# Binding the Helix Face of a Fungal Cofilin with a Nanobody

## Target, site and starting interface

The target is cofilin from the fungal family Mortierellaceae; cofilins are small proteins that bind actin and help take its filaments apart. The sequence shown may be a single domain.

Target sequence: MSSKEIRANGSQRFVVPKRHQMKASSGVQVAPDCLETYQSLKTQKQLKYIIFKITDDKKSIVLDKTGVDDKSLDSVKKYEAFVNELPQNDCRLAVYDFDYILEDDATKTQGQRNKIVFFFWAPDDGASIKAKMLYASSKDALRKTLVGAGPDVQGNDLAGVAYESVLDKIMRSK

The binder is a nanobody of 113 residues, numbered sequentially.

Starting sequence: QVQLQESGGGLVQAGGSLRLSCAASGNTGGANFMGWYRQAPGKEREFVAAIERSGSAFYADSVKGRFTISRDNAKNTVYLQMNSLKPEDTAVYYCASGLLEYWGQGTQVTVSS

In silico complex, binder last:
């Protein structure tokens, strides 16, 4: 019988892996049309948002919904229309071409800015733990294909994806 | 911002038991999702178990019936009771919160035959 050796303390190792190296991957694959459709948003400016989902067999990330820019709405109402498409009882991944008005305090001029924002929608009270885990371990497979997307936003409730909350994250990431 | 601190790792014989703890600190009122992942040298990090604030729990097939996850919401602490340990359970065990947004530094578990 080999002897036991117990090292029951919290200071055994201080090597902290970098955030991207700490990923747990589900092995899902990204359907080819996800990247094609992203180019319609990023480069061709034909879409305002794309919502992605994982297929029921848990093997693929695919398109769920897309939306075009409704120029009759202001920036906040456009964004709220996108948020209303997120399911309350499931997870999603998404990109939104987030527009906002930035005022220069020195000149008092205003200019419209745009930033593509990546969303991980995982409602705390609506989505199952199994769905949250699957999406959490799958999101980076999609995220790495979305070159040019700016800040990442994880939404666990509507407050976490409110317009002002996302704007604040954009401003902090400059 | 959440900080996670694991404890309870060590060296144990096959068939033995260990109890891991992960204390969360920071001002979120306790994260809803808390879980355990593990990584053996040269292998990908893999899911072990997760639990929500409600007590709803989910386990990897490789540990069902041997491992039990639990939590104390008042202490923002999650526990992993590991019974009937096997050499293949040898790994660094990481606590995760915020659906993989926050990670602890890890605690080594070594199971000798």
């Amino acid at each position: 019988m080999s002897s036991k050796e117990i090292r029951a303390n919290g200071s055994q190792r201080f090597v902290v892996p970098k955030r991207h190296q700490m990923k747990a991957s589900s092995g899902v694959q990204v359907a080819p049309d996800c990247l094609e459709t992203y180019q319609s948003l990023k480069t061709q400016k034909q879409l305002k948002y794309i919502i992605f989902k994982i297929t029921d067999d848990k093997k693929s990330i695919v398109l769920d919904k897309t939306g075009v820019d409704d120029k009759s709405l202001d920036s906040v109402k456009k964004y709220e229309a996108f948020v209303n498409e997120l399911p309350q009882n499931d997870c999603r991944l998404a990109v939104y071409d987030f527009d906002y008005i930035l005022e220069d305090d020195a000149t008092k001029t205003q200019g419209q800015r745009n930033k593509i924002v990546f969303f991980f929608w995982a409602p705390d009270d609506g989505a199952s733990i199994k769905a949250k885990m699957l999406y959490a371990s799958s999101k980076d497979a999609l995220r790495k294909t979305l070159v040019g997307a700016g800040p990442d936003v994880q939404g666990n409730d509507l407050a976490g994806v409110a317009y002002e909350s996302v704007l604040d994250k954009i401003m902090r990431s400059k | 911002q959440v900080q996670l601190q694991e404890s309870g790792g060590g060296l144990v014989q096959a068939g033995g038991s260990l109890r891991l703890s992960c204390a969360a600190s920071g001002n979120t009122g306790g994260a809803n999702f808390m879980g355990w992942y593990r990584q053996a040298p040269g292998k990908e990090r893999e899911f072990v178990a997760a639990i929500e604030r409600s007590g709803s729990a989910f386990y990897a097939d490789s540990v069902k019936g041997r491992f039990t996850i639990s939590r104390d919401n008042a202490k923002n602490t999650v526990y992993l009771q590991m019974n009937s340990l096997k050499p293949e359970d040898t790994a660094v065990y990481y606590c995760a919160s915020g659906l993989l947004e926050y990670w602890g530094q890890g605690t080594q578990v070594t199971v000798s035959s």

Every structure and outcome below is computed, not measured: binding is inferred from how a model rates the interface. Whether any design binds in reality is unknown.

The site centers on a target helix bearing Ile129, Lys130, Lys132 and Met133. Beside it lie strand residues Phe120 and Gln154 and loop residue Asp124. In the starting model, binder Glu52 forms a salt bridge with Lys132 and rests against Ile129, which Phe33 also contacts. Phe58 covers Lys130 and Met133, Leu99 sits against Phe120 and Lys132, and the Gly98 backbone hydrogen-bonds to Gln154. Framework residues Arg45 and Trp103 reach Met22.

Each design is compared with the parent sequence, the best so far, and replaces it only if predicted to be better.

## CDR3 and its neighbors in CDR1 and CDR2

With G98A, L100Y and Y102R in place, the binder is predicted to underperform the parent sequence by a wide margin. Gly98 supplies the backbone hydrogen bond to target Gln154, Leu100 lies against Ala136, and Tyr102 has no steady contact. The model finds no dependable placement for the variant, and the old contacts alone do not explain why.

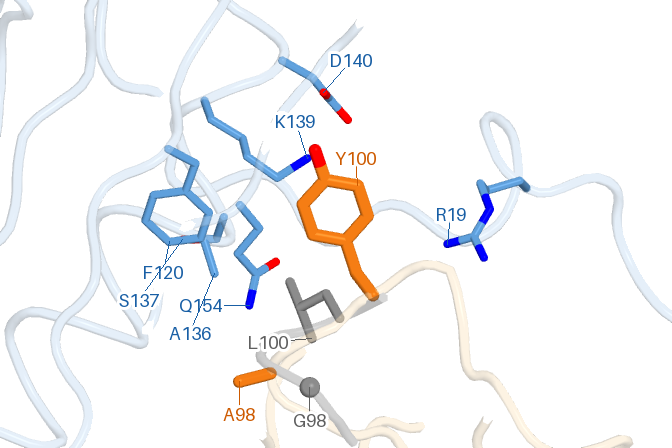
G98A and L100Y near target residues Phe120, Ala136 and Gln154, laid onto the earlier pose; old side chains are gray, new ones orange and target residues blue. Only one of the repeated predictions is pictured each time, with dashes for its possible hydrogen bonds; the text counts only contacts that most of the models share.

Once N32K, A50W and E101D are in the sequence, predicted affinity is much lower. In the parent, Asn32 contacts target Asp124, while Ala50 and Glu101 only graze Ile129 and Gln154. The new contacts cannot be read reliably. Tryptophan is far bulkier than alanine, so crowding at position 50 is a plausible cause, though the three substitutions are not separated.

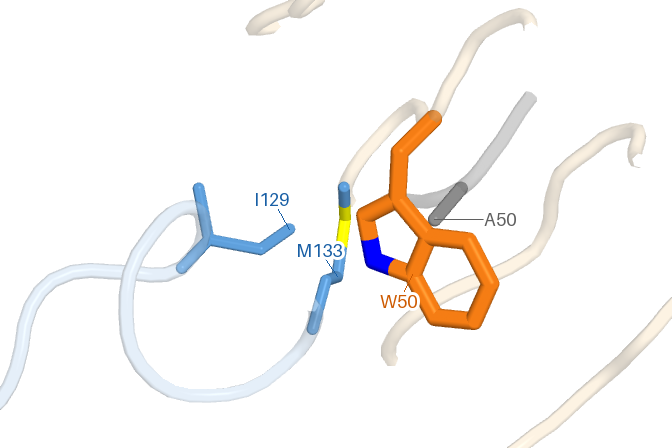
A50W near target residues Ile129 and Met133.

Note on G98Y with Y102G: predicted binding goes down sharply. Position 98 faces target Gln154 through its backbone, and Tyr102 again has no steady partner to lose. No trustworthy pose emerges. The large tyrosine side chain may not fit where glycine had none.

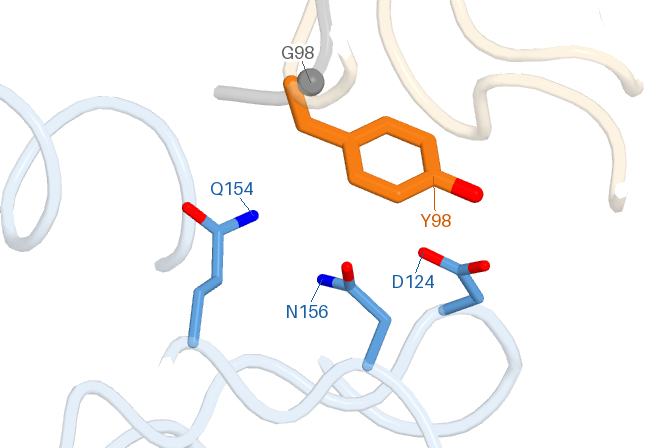
G98Y near target residues Asp124, Gln154 and Asn156, laid onto the earlier pose.

For F58Y and L99W, the consequence for complex formation with the target is a large predicted loss. Phe58 covers target Lys130 and Met133; Leu99 sits against Phe120 and Lys132. The variant's own contacts are unresolved. Tryptophan may be too big for the space leucine occupies, but F58Y could contribute equally.

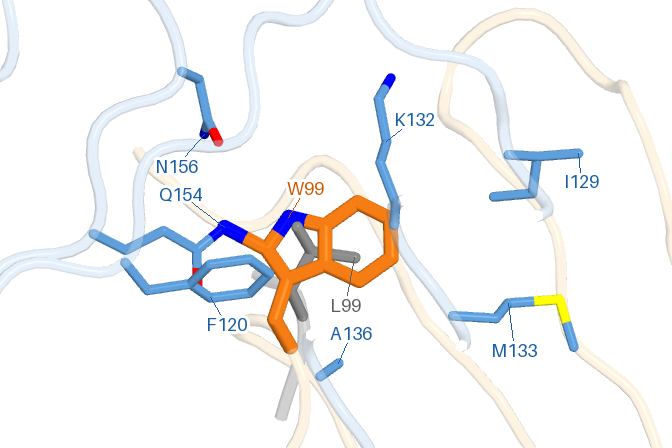
L99W near target residues Phe120, Lys132, Met133 and Ala136.

## CDR1 and the outer edge of CDR2

In simulations of the complex with the target, the variant carrying G29R and F58I is predicted to bind more favorably than the parent sequence. Gly29 had no steady contact; Arg29 now lightly meets target Asp157, a residue of opposite charge. Ile58 keeps the contacts with Lys130 and Met133 and adds Ile129. The pose also shifts, so the gain cannot be assigned to either substitution. Both are carried forward.

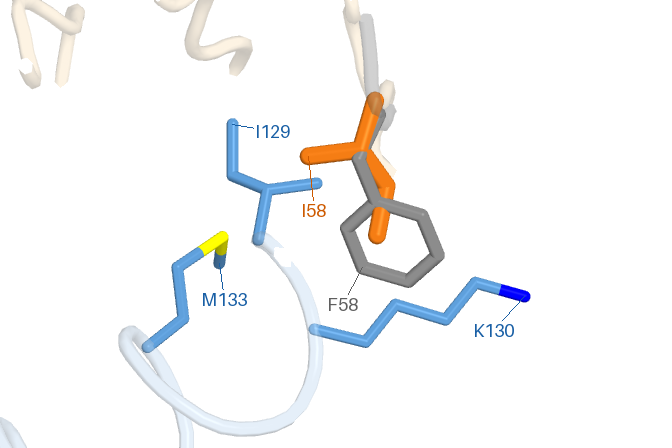
F58I near target residues Ile129, Lys130 and Met133.

The paired change N32G and S56T is predicted to hurt binding. In the current parent, Asn32 hydrogen-bonds to target Asp124 and lies against it; Gly32 makes no steady contact. Position 56 grazes Ile129 before and after. The lost polar contact with Asp124 is the likelier reason.

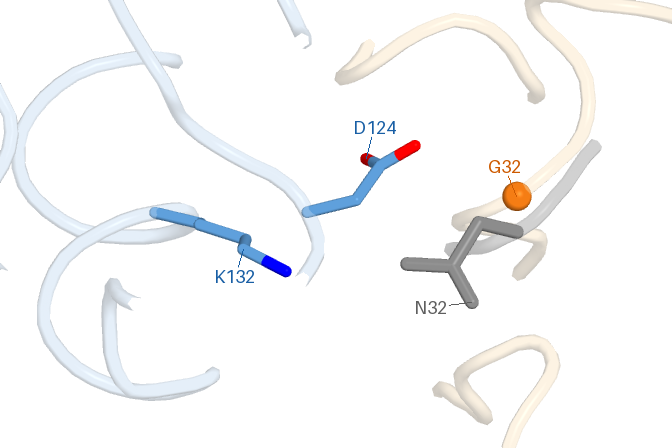
N32G near target residues Asp124 and Lys132.

With N32K and L99K in place, the binder is predicted to underperform the parent sequence by a large margin. Asn32 had its hydrogen bond to target Asp124, and Leu99 its contacts with Phe120 and Lys132. The modelled complex is too uncertain to show what replaces them. Lys99 would bring positive charge towards Lys132, so repulsion may contribute.

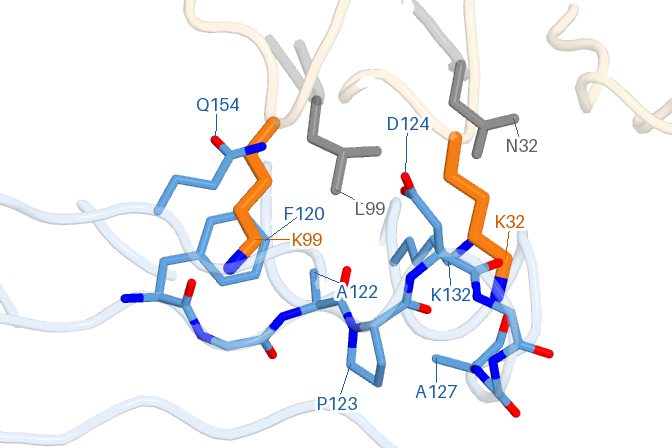
N32K and L99K near target residues Phe120, Asp124 and Lys132, laid onto the earlier pose.

## The hydrophobic residues of CDR3

Once L99F and E101K are in the sequence, predicted affinity is lower. Phe99 retains target Phe120 and Lys132 and adds Ala122, Ala136 and Gln154. Lys101, however, gives up light contacts with His20 and Gln154, and as the pose shifts the Gly98 backbone loses its hydrogen bond to Gln154. The extra hydrophobic contact apparently does not make up for the weaker polar side.

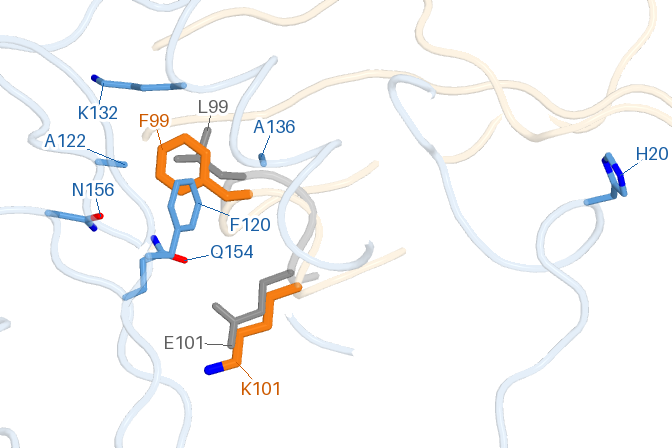
L99F and E101K near target residues His20, Phe120, Ala136 and Gln154.

Note on A57T with L100F: predicted binding goes up. Thr57 gains a light contact with target Ile129, where Ala57 had none. Leu100 lay against Ala136 and Ser137; Phe100 meets Ala136 and Met133 in a shifted pose. The larger aromatic side chain probably suits the hydrophobic Met133, though A57T may also help. Both substitutions enter the parent sequence.

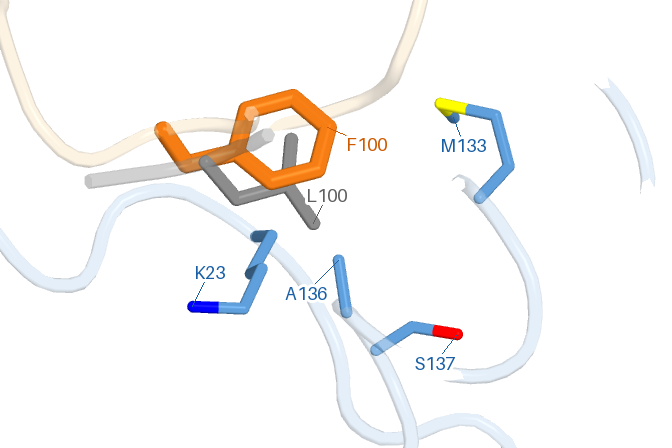
L100F near target residues Met133, Ala136 and Ser137.

## The CDR2 strand facing the helix

For A50K and E52R, the consequence for complex formation with the target is a large predicted loss. Glu52 holds the salt bridge with target Lys132 and rests against Ile129, which Ala50 just reaches. The model offers no reliable view of the replacements. Arg52 would set positive charge against Lys132, which probably disfavors the complex.

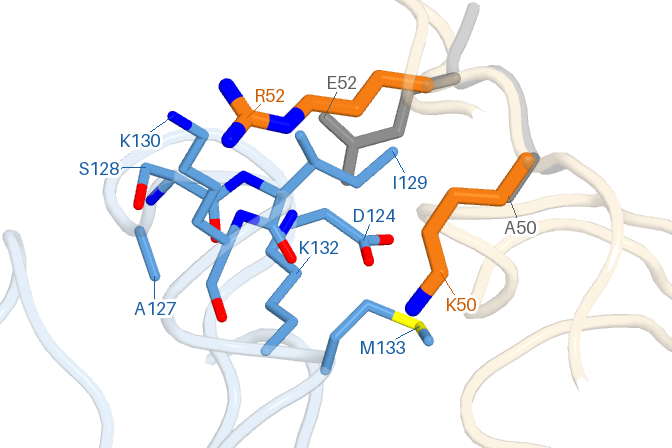
A50K and E52R near target residues Ile129, Lys132 and Met133, laid onto the earlier pose.

In simulations of the complex with the target, the variant with I51L and E52Y is predicted to bind far less favorably than the parent sequence. Ile51 makes only slight contact with target Ile129, whereas Glu52 pairs with Lys132. The resulting pose is not dependable. Tyrosine lacks the negative charge needed for that salt bridge, a likely part of the loss.

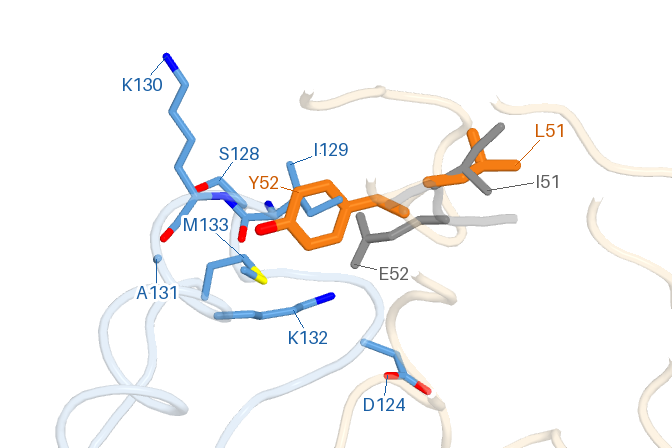
E52Y and I51L near target residues Ile129 and Lys132, laid onto the earlier pose.

## The polar edge: CDR3, CDR1 and Glu52

The paired change G98D and E101N is predicted to help binding. Gly98 offered target Gln154 a backbone hydrogen bond; Asp98 instead uses its side chain to hydrogen-bond to Gln154 and Asn156. Asn101 replaces a light contact with a hydrogen bond to Gln154. Polar side chains plausibly suit these polar neighbors, although the pose shifts and the two effects are not separated. Both carry forward.

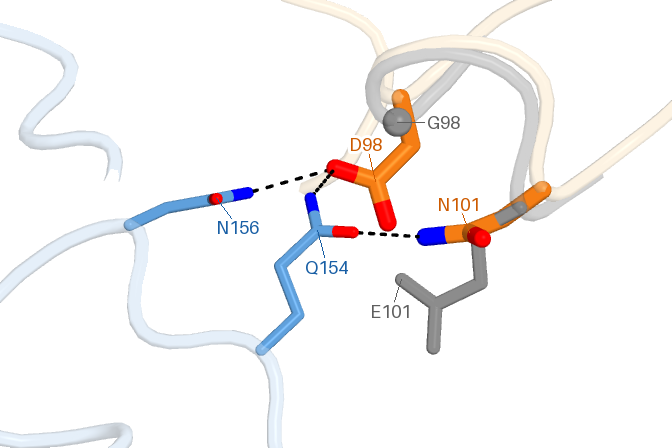
G98D and E101N near target residues Gln154 and Asn156.

With E52D and N101L in place, the binder is predicted to underperform the parent sequence badly. Asp52 keeps the salt bridge with target Lys132 but loses Ile129, and Leu101 trades its hydrogen bond with Gln154 for a slight contact with Gln21. In the shifted pose, binder Arg29 loses a salt bridge with Asp157 and Asp98 loses its hydrogen bonds. New contacts, Arg53 with Asp124 and Leu99 with Ala136, do not appear to compensate.

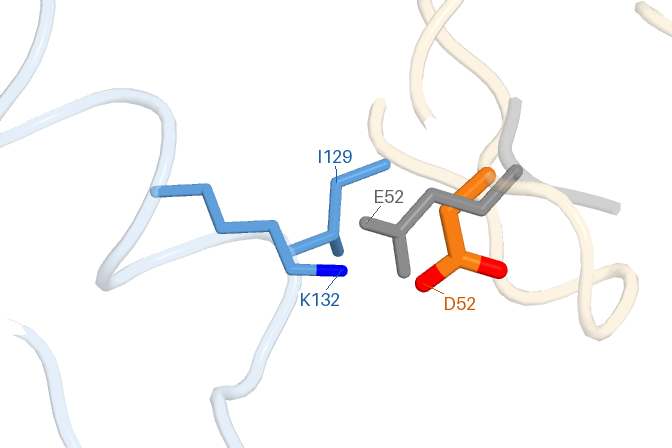
E52D near target residues Ile129 and Lys132, with the old binder laid onto the new pose.

Once R29L, T57I and L99S are in the sequence, predicted affinity is much lower. Arg29 pairs with target Asp157, Thr57 touches Ile129 lightly, and Leu99 covers Phe120 and Lys132. The model does not settle on a clear complex. Uncharged Leu29 cannot form the salt bridge, which may account for part of the loss.

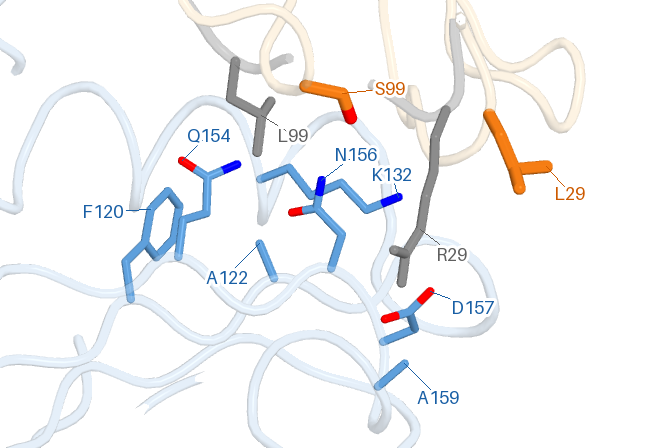
R29L and L99S near target residues Phe120, Lys132 and Asp157, laid onto the earlier pose.

Note on G30Y with D98S and N101E: predicted binding goes up. Tyr30 gains a slight contact with target Asn156. Ser98 hydrogen-bonds to Gln154 and Asn156 through its side chain, and its backbone also bonds to Gln154. Glu101, the starting residue restored, lies against Gln154 in place of Asn101's hydrogen bond. The pose shifts and Ser56 now rests against Ile129. The added backbone bond may help, but no single substitution can be credited. All three join the parent sequence.

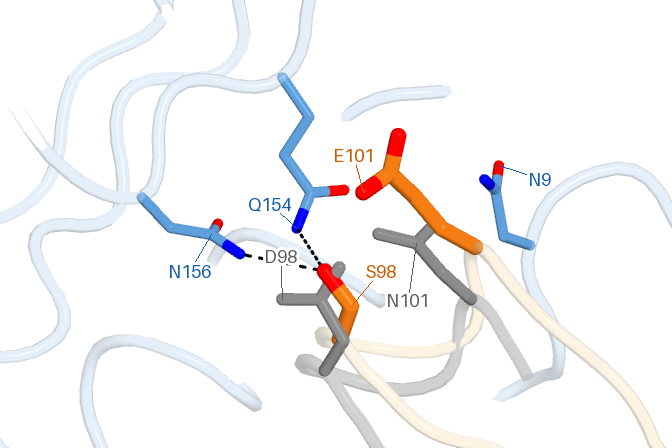
D98S and N101E near target residues Asn9, Gln154 and Asn156.

## The hydrophobic center and its rim

For F33I and S56W, the consequence for complex formation with the target is a large predicted loss. Phe33 covers target Ile129 and Met133, and Ser56 also meets Ile129. What replaces these contacts is unclear. Tryptophan is much larger than serine and may crowd the rim, while F33I removes an aromatic ring; the two are not separated.

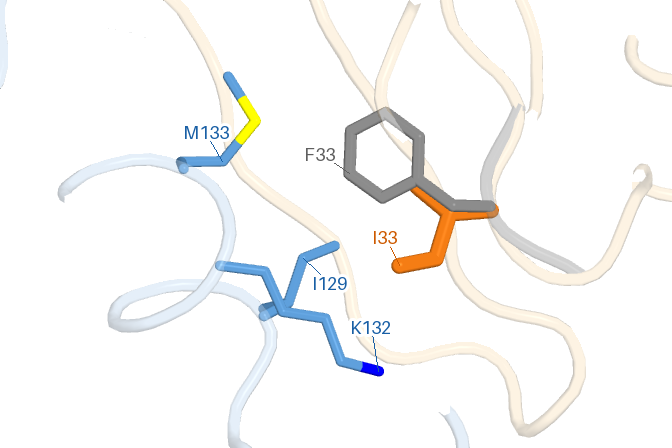
F33I near target residues Ile129, Lys132 and Met133, laid onto the earlier pose.

In simulations of the complex with the target, the variant with L99G and F100L is predicted to bind far less favorably than the parent sequence. Gly99 gives up target Phe120 and Lys132 for a backbone hydrogen bond to Lys139. Leu100 moves from Met133 to Ala136 and Ser137. The shifted pose brings Tyr37 to Met133 and Tyr94 to Met22, but loses Ser56 from Ile129, Ile58 from Met133 and the Ser98 backbone bond. Glycine has no side chain to cover Phe120, a probable contributor.

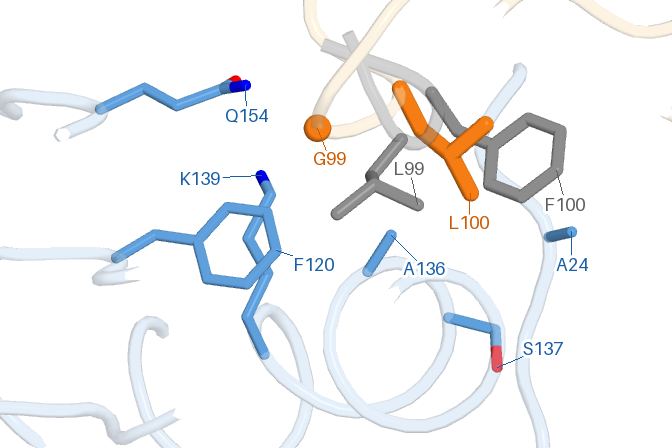
L99G and F100L near target residues Phe120, Ala136 and Lys139, with the old binder laid onto the new pose.

The paired change N32Y and S56D is predicted to be roughly neutral for binding. Tyr32 stays against target Asp124, hydrogen-bonds to its backbone and adds a hydrogen bond to Asp125. Asp56 keeps only a faint contact with Ile129, where Ser56 had a firmer one. Gains at 32 may offset the loss at 56. The parent sequence stays as it is.

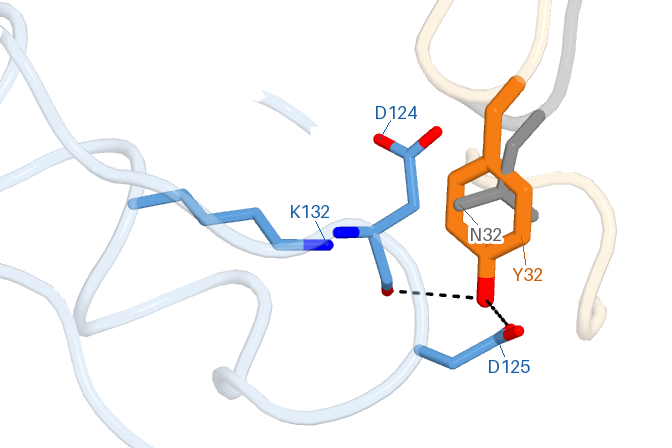
N32Y near target residues Asp124, Asp125 and Lys132.

## The final interface

The best design is therefore the parent sequence that includes G30Y, D98S and N101E. Relative to the start it carries G29R, G30Y, A57T, F58I, G98S and L100F, and it is predicted to bind far better.

Final sequence: QVQLQESGGGLVQAGGSLRLSCAASGNTRYANFMGWYRQAPGKEREFVAAIERSGSTIYADSVKGRFTISRDNAKNTVYLQMNSLKPEDTAVYYCASSLFEYWGQGTQVTVSS

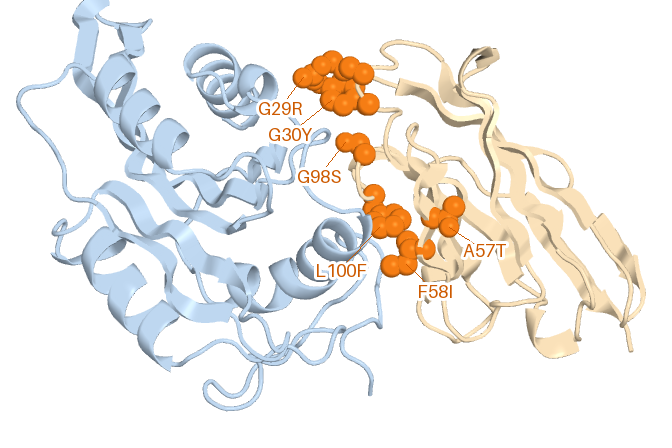
The whole final complex, with the target pale blue, the binder pale orange and the side chains that differ from the start as orange spheres.

## What this target wants from a binder

The predictions favor a hydrophobic center with charged and polar contacts around it. Phe33, Ile58 and Phe100 cover target Ile129 and Met133, while Leu99 covers Phe120 and Lys132. Position 99 looks demanding: tryptophan, phenylalanine, lysine, serine and glycine all appear in weaker designs, though always alongside other substitutions.

Glu52 suits Lys132 by charge and Ile129 by contact; arginine, tyrosine and even aspartate there accompany large predicted losses. Arg29 complements Asp157. Asn32 suits Asp124, with tyrosine a possible alternative and glycine or lysine less promising. At position 98, a small polar side chain such as serine serves Gln154 and Asn156, whereas alanine and tyrosine appear only in losing combinations.

The predictions advise against positive charge near Lys132, large side chains at positions 50 and 56, and changes that sacrifice the polar contacts with Gln154. Because every design combines substitutions, these remain preferences for each position, not isolated effects.